# Tuning a minibinder against a DUF6748 domain-containing protein

The starting design is a 67-residue minibinder that rests two helices and a pair of strands against its target, a DUF6748 domain-containing protein from an Actinomycetes bacterium. All structures and outcomes here are computed predictions, with no binding measured.

Target sequence: MAIAIDASTRKPLAAPLPAGGLAQAVLGSQTFERVGNLGALSVAKAWAPVTRAPPTGDFFRLRGDGIRCVRAPCFSIRVGRLNTATHTHLASVLDLAGPAGIDAKTLRLAQRALATREGLLGSGRVVATPDGGRSFDATQLYLRSATPRA

Starting binder: QSSFLKKLKKIIKNFKKNKDKMTPKEAKEEAAFIKALIKLLKDGFDKDDFWVRFLPADNSFLAAGAQ

The binder's first strand pairs, backbone to backbone, with target Gly21, Ala23 and Ala25. Its helices cover target Leu27 and the stretch from Arg34 to Leu41. Each mutant alters the binder and is compared with the baseline, the best design so far.

## p.Phe50Asp + p.Gly65Ile

Phe50, in the first strand, pairs with target Ala25 and lies against Leu27 and Leu41. Gly65, in a loop, grazes target Phe59. Would skipping this mutant mean missing a better binder?

Prediction: No, binding declines sharply.

No reliable pose emerges. Burying a charge beside two leucines is a plausible cause, though the two mutations are not separated. The baseline stays.

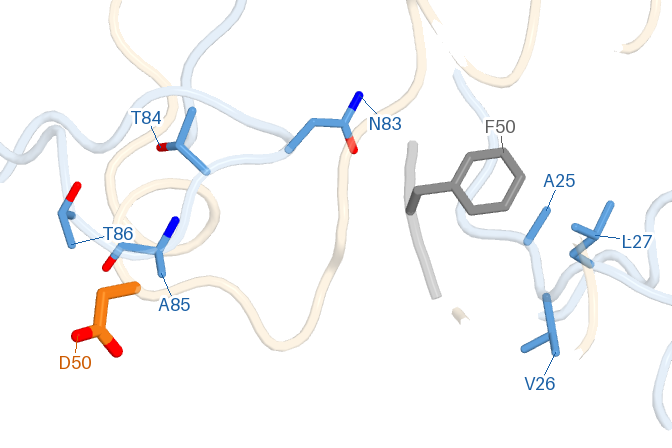
Overlaid on the earlier pose, p.Phe50Asp appears near target Ala25, Val26 and Leu27, with the old side chain gray, the new one orange and target residues blue. In every panel, a dashed line is a polar contact in that particular model; the text counts only contacts that most of the models share.

## p.Arg53Ile + p.Gly65Met

Arg53, in the first strand, rests on target Leu22 and Phe59, the latter also brushed by Gly65. Is the binder improved by this pair?

Prediction: It appears not; little changes.

Ile53 keeps Phe59 but loses Leu22, and Met65 finds no lasting partner. Arginine's charge seems dispensable here. Neither mutation is kept.

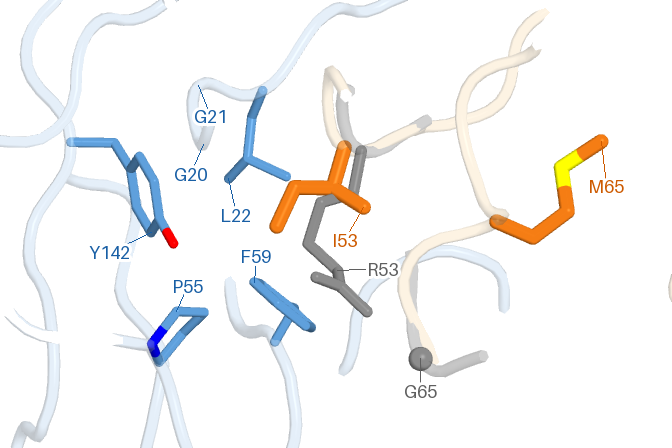
The mutations p.Arg53Ile + p.Gly65Met, with target Leu22, Pro55 and Phe59.

## p.Asp49Thr

Asp49, in the first strand, hydrogen-bonds to target Gln24. With threonine there, would binding suffer?

Prediction: No, it would hold steady.

Thr49 lies against target Gln24 and Val26, perhaps trading the hydrogen bond for packing of similar worth. Aspartate stays.

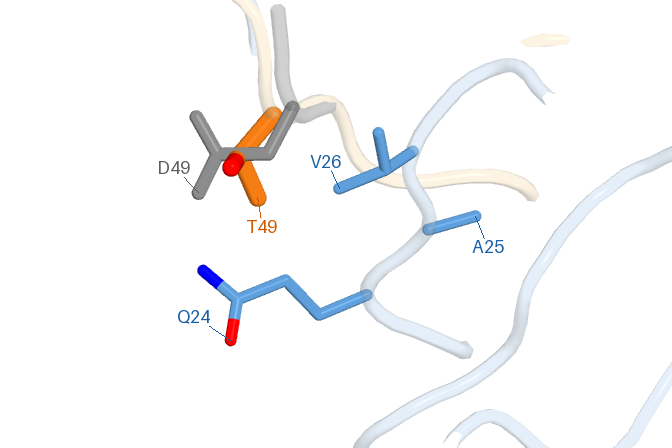
The mutation p.Asp49Thr, with target Gln24, Ala25 and Val26.

## p.Glu30Gln + p.Phe50Ile

Glu30, in the second helix, touches target Leu38 and hydrogen-bonds to the Gly39 backbone. Phe50 lies on target Leu27 and Leu41. Does this mutant bind more strongly?

Prediction: Yes, it appears to.

Gln30 keeps the same contacts without a charge. Ile50 retains the strand pairing and Leu27 but gives up Leu41. A neutral amide may be easier to bury, and isoleucine suits strands, but neither can be credited alone. Both enter the baseline.

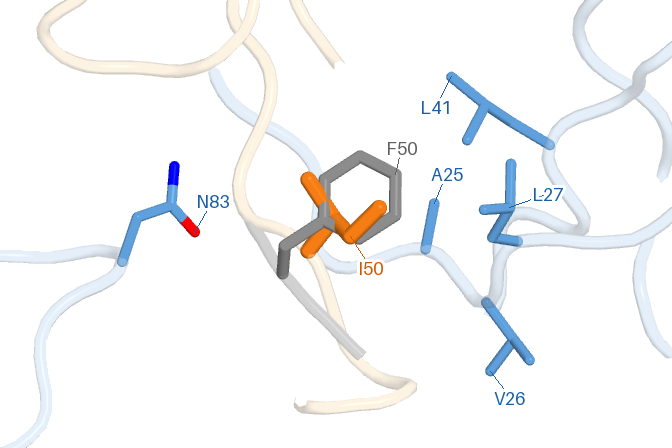
The mutation p.Phe50Ile, with target Ala25, Leu27 and Leu41.

## p.Phe33Leu

Phe33, in the second helix, sits among target Ile3, Leu27, Gly39 and Leu41. Does leucine disrupt the association?

Prediction: No, association is promoted.

Leu33 loses only Leu27. Binder Gln30 now packs against target Gly39, and binder Lys10 hydrogen-bonds to target Ser29. The smaller hydrophobic side chain may let the helix settle more comfortably. Leu33 is carried forward.

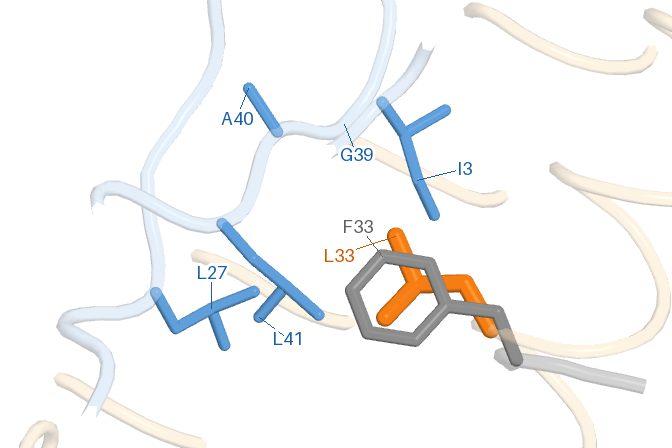
The mutation p.Phe33Leu, with target Ile3, Leu27, Gly39 and Leu41.

## p.Phe54Tyr

Phe54, in the first strand, touches target Met1, Leu17 and Ala23 and pairs with the Gly20 and Gly21 backbone. Which way does affinity move with tyrosine?

Prediction: Upward.

Tyr54 keeps Leu17 and the pairing but leaves Met1 and Ala23. Binder Val52 and Phe61 gain target Leu41 and Leu17, respectively, while other contacts lapse, including Ile50's with target Leu27. The hydroxyl shows no bond to the target, so the gain has no clear explanation. Tyr54 joins the baseline.

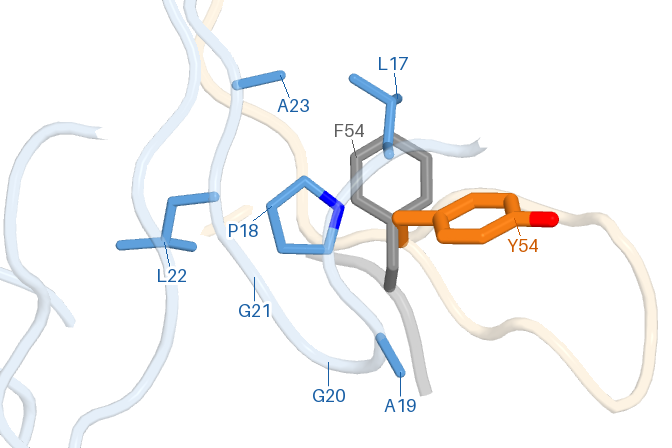
The mutation p.Phe54Tyr, with target Leu17, Gly20, Gly21 and Ala23.

## p.Asn14Asp

Asn14, in the first helix, touches and hydrogen-bonds to target Asn37. Would leaving out this mutant mean missing a better binder?

Prediction: No, binding declines.

Asp14 bonds to the Asn37 backbone, and binder Gln30 loses its packing on target Gly39. Aspartate's side chain cannot donate a hydrogen bond and costs more to strip of water, which may explain the drop. Asparagine stays.

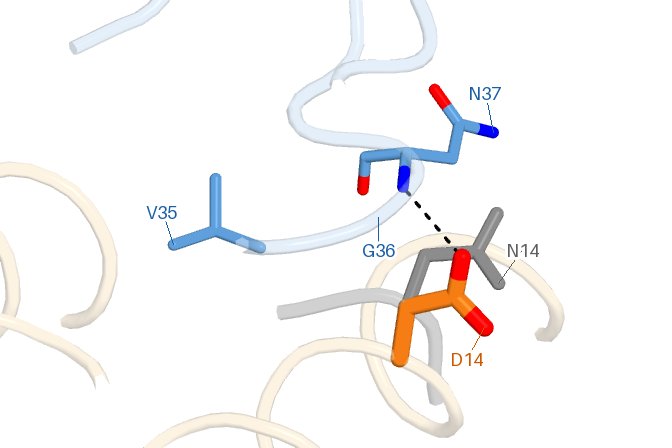
The mutation p.Asn14Asp, with target Val35, Gly36 and Asn37.

## p.Ala66Ser

Ala66, in the binder's tail, only skims target Asp58. Does serine improve the binder?

Prediction: It appears not; binding is much the same.

Ser66 is just as loosely engaged, so its hydroxyl probably has little to offer. The baseline stands.

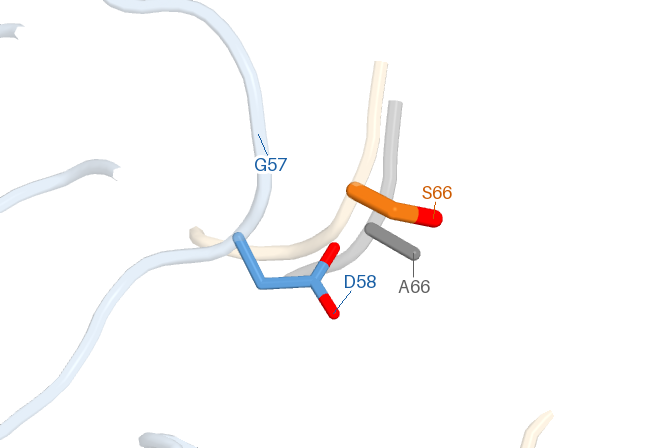
The mutation p.Ala66Ser, with target Gly57 and Asp58.

## p.Ile50Met

Ile50 now holds the target only through its backbone pairing with Ala25. Would binding suffer with methionine?

Prediction: No, it would hold steady.

Met50 keeps the pairing and reaches target Leu27, with no evident benefit. The site seems to accept either aliphatic shape, and isoleucine remains.

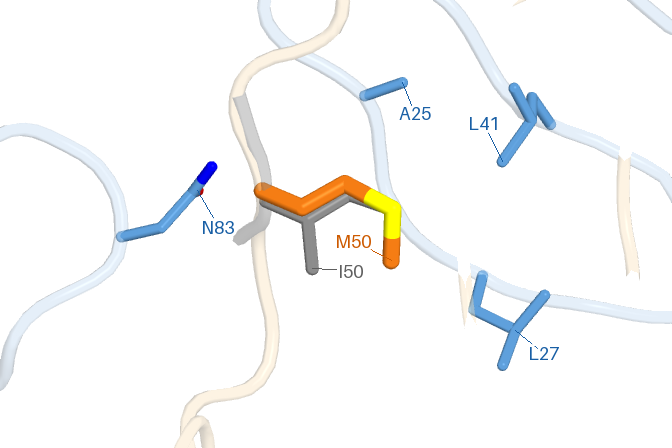
The mutation p.Ile50Met, with target Ala25, Leu27 and Leu41.

## p.Met22Trp

Met22, in the loop between the helices, nestles against target Val35 and Leu38. Does the tryptophan mutant bind more strongly?

Prediction: No, it appears to bind far more weakly.

Trp22 keeps both partners and hydrogen-bonds to the Val35 backbone. However, binder Asn18 and Lys21 lose Val35, and Asn18 loses its bond to target Asn37. The bulky ring probably pries its neighbors away. It is not kept.

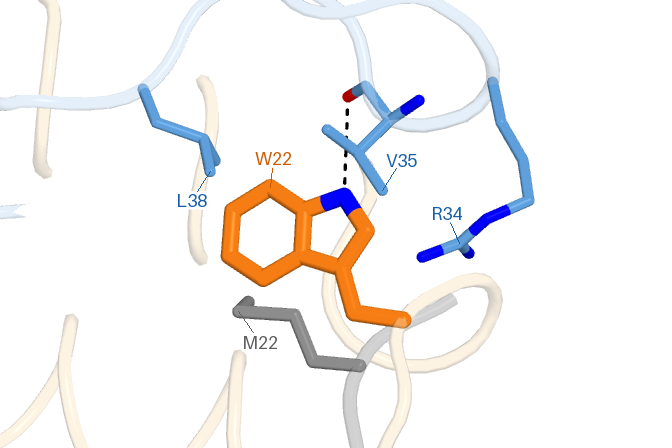
The mutation p.Met22Trp, with target Arg34, Val35 and Leu38.

## p.Glu29Phe

Glu29, in the second helix, lightly brushes target Met1 and Ile3. Does phenylalanine disrupt the association?

Prediction: Yes, severely.

Phe29 packs against Ile3 and nothing else is visibly lost, so the contacts do not explain the fall. This edge position may prefer a polar residue. Glutamate stays.

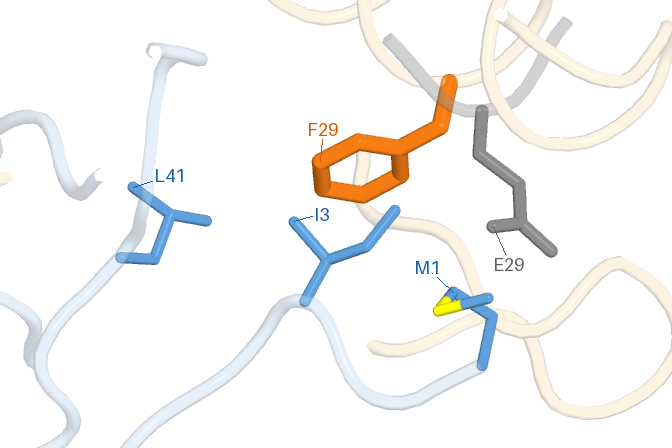
The mutation p.Glu29Phe, with target Met1, Ile3 and Leu41.

## p.Leu62Gly

Leu62, in the second strand, has no persistent contact with the target. Which way does affinity move with glycine?

Prediction: Nowhere; it stays about level.

Gly62 likewise has no partner, which probably explains the indifference. The baseline keeps leucine.

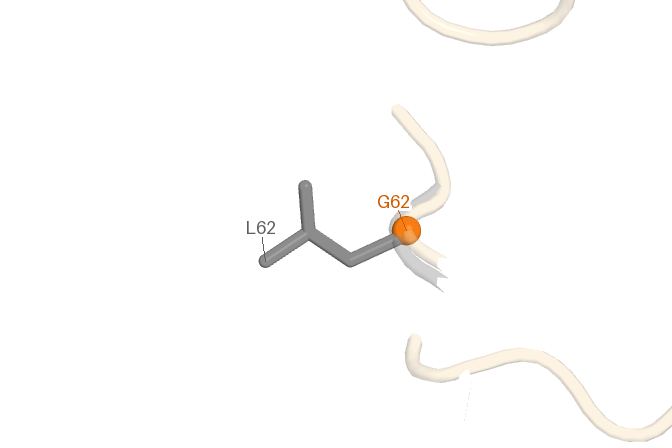
The mutation p.Leu62Gly, with no target residue near enough to draw.

## p.Leu40Ile

Leu40, in the second helix, leans on target Asn83. Would passing over isoleucine mean missing a better binder?

Prediction: Yes, keep it; it binds better.

Ile40 still meets Asn83. Binder Phe45 gains target Thr84, and binder Glu29 and Asn59 hydrogen-bond to the target's Met1 backbone. Binder Val52 loses its packing on target Ala23, and binder Ala64 its bond to Asn83. The altered branching may reseat the binder slightly. Ile40 enters the baseline.

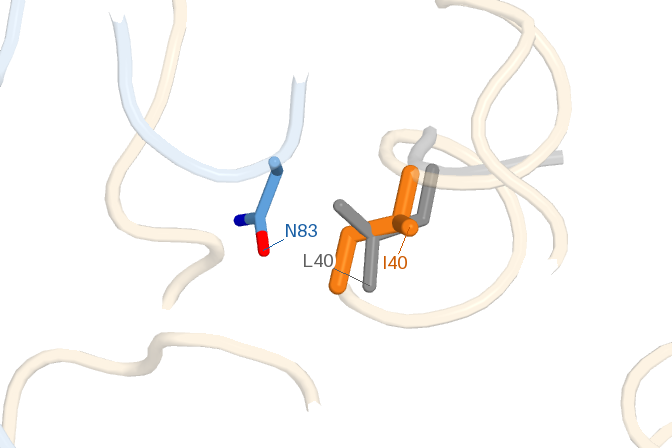
The mutation p.Leu40Ile, with target Asn83.

## p.Val52Met

Val52, in the first strand, pairs with target Ala23 and touches Leu41. Is the binder improved by methionine?

Prediction: It appears not; little changes.

Met52 makes the same contacts, suggesting that extra length is tolerated but adds nothing. Valine stays.

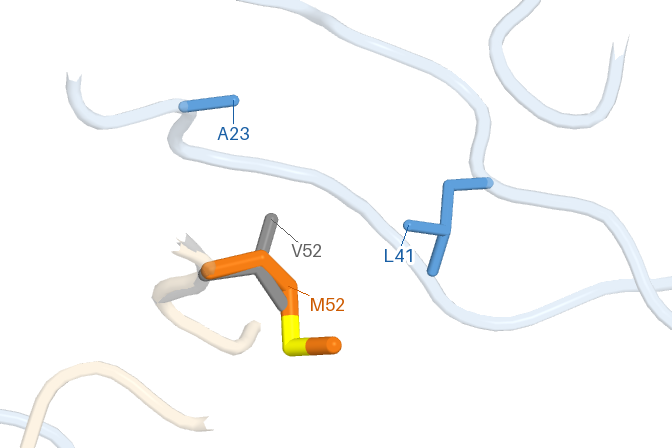
The mutation p.Val52Met, with target Ala23 and Leu41.

## p.Leu37Glu

Leu37, in the second helix, rests on target Leu27. Would binding suffer with glutamate?

Prediction: Yes, it would suffer greatly.

Glu37 still meets Leu27, likely pressing an unpaired charge into a greasy patch. Binder Glu29 loses its bond to target Met1 and binder Val52 leaves target Leu41, although binder Ala64 regains target Asn83. Leucine stays.

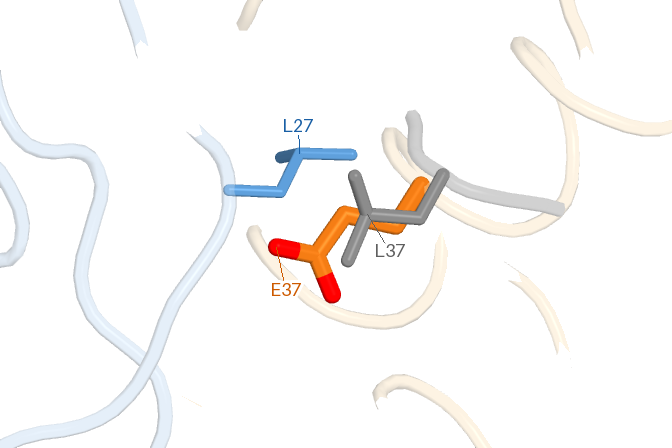
The mutation p.Leu37Glu beside target Leu27, with the earlier binder overlaid on the new pose.

## p.Ala66Pro

Ala66 sits at the fringe of target Asp58 and Arg81. Does the proline mutant bind more strongly?

Prediction: No, it appears comparable.

Pro66 packs against target Arg81 and Thr84. As with serine, the change hardly registers, suggesting that this tail position contributes little. Alanine stays.

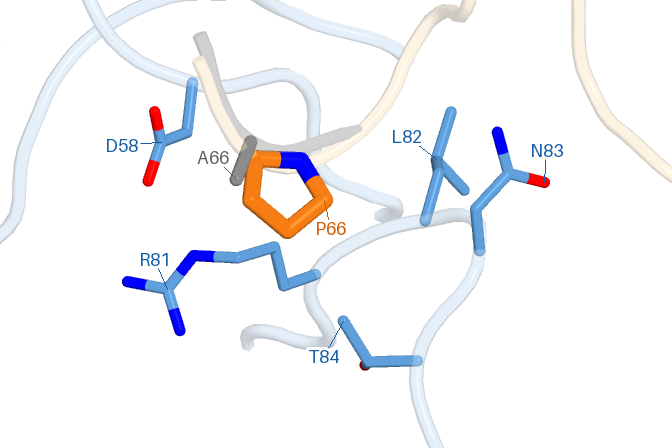
The mutation p.Ala66Pro, with target Asp58, Arg81 and Thr84.

## What this target wants

The best design carries p.Glu30Gln + p.Phe33Leu + p.Leu40Ile + p.Phe50Ile + p.Phe54Tyr. It has a confidently modelled interface and is predicted to bind far better than the start.

Final binder: QSSFLKKLKKIIKNFKKNKDKMTPKEAKEQAALIKALIKILKDGFDKDDIWVRYLPADNSFLAAGAQ

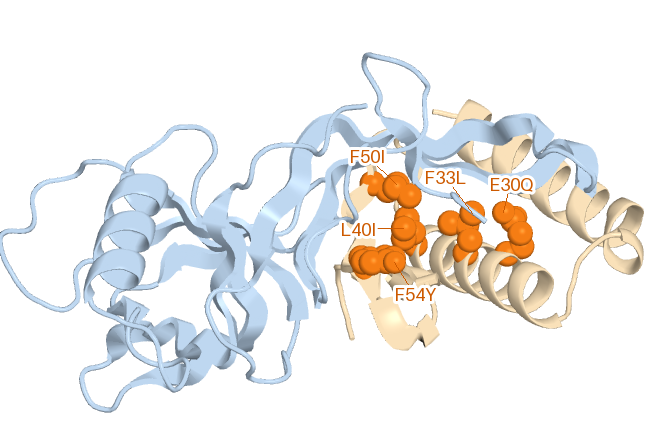
The final complex, with the target pale blue, the binder pale orange and the changed side chains as orange spheres.

The predictions favor a binder strand that pairs with target Gly20, Gly21, Ala23 and Ala25, with isoleucine or methionine at binder position 50, valine or methionine at 52 and tyrosine at 54. Binder Trp51, never varied, sits among target Gln24, Trp47, Leu82 and Leu121.

On the second helix, they favor aliphatic side chains: Leu33 against target Gly39 and Leu41, Leu37 against Leu27, and Ile40 against Asn83. Facing target Val35 to Gly39, they favor a flexible Met22 and the neutral amides Asn14 and Gln30, though Gln30 was tested only alongside Ile50.

They disfavor acidic residues at binder positions 14 and 37, and probably 50, as well as tryptophan at 22 and phenylalanine at 29. The changes tried at 49, 62 and 66 offer no predicted gain, and an added contact alone is no sign of a better design.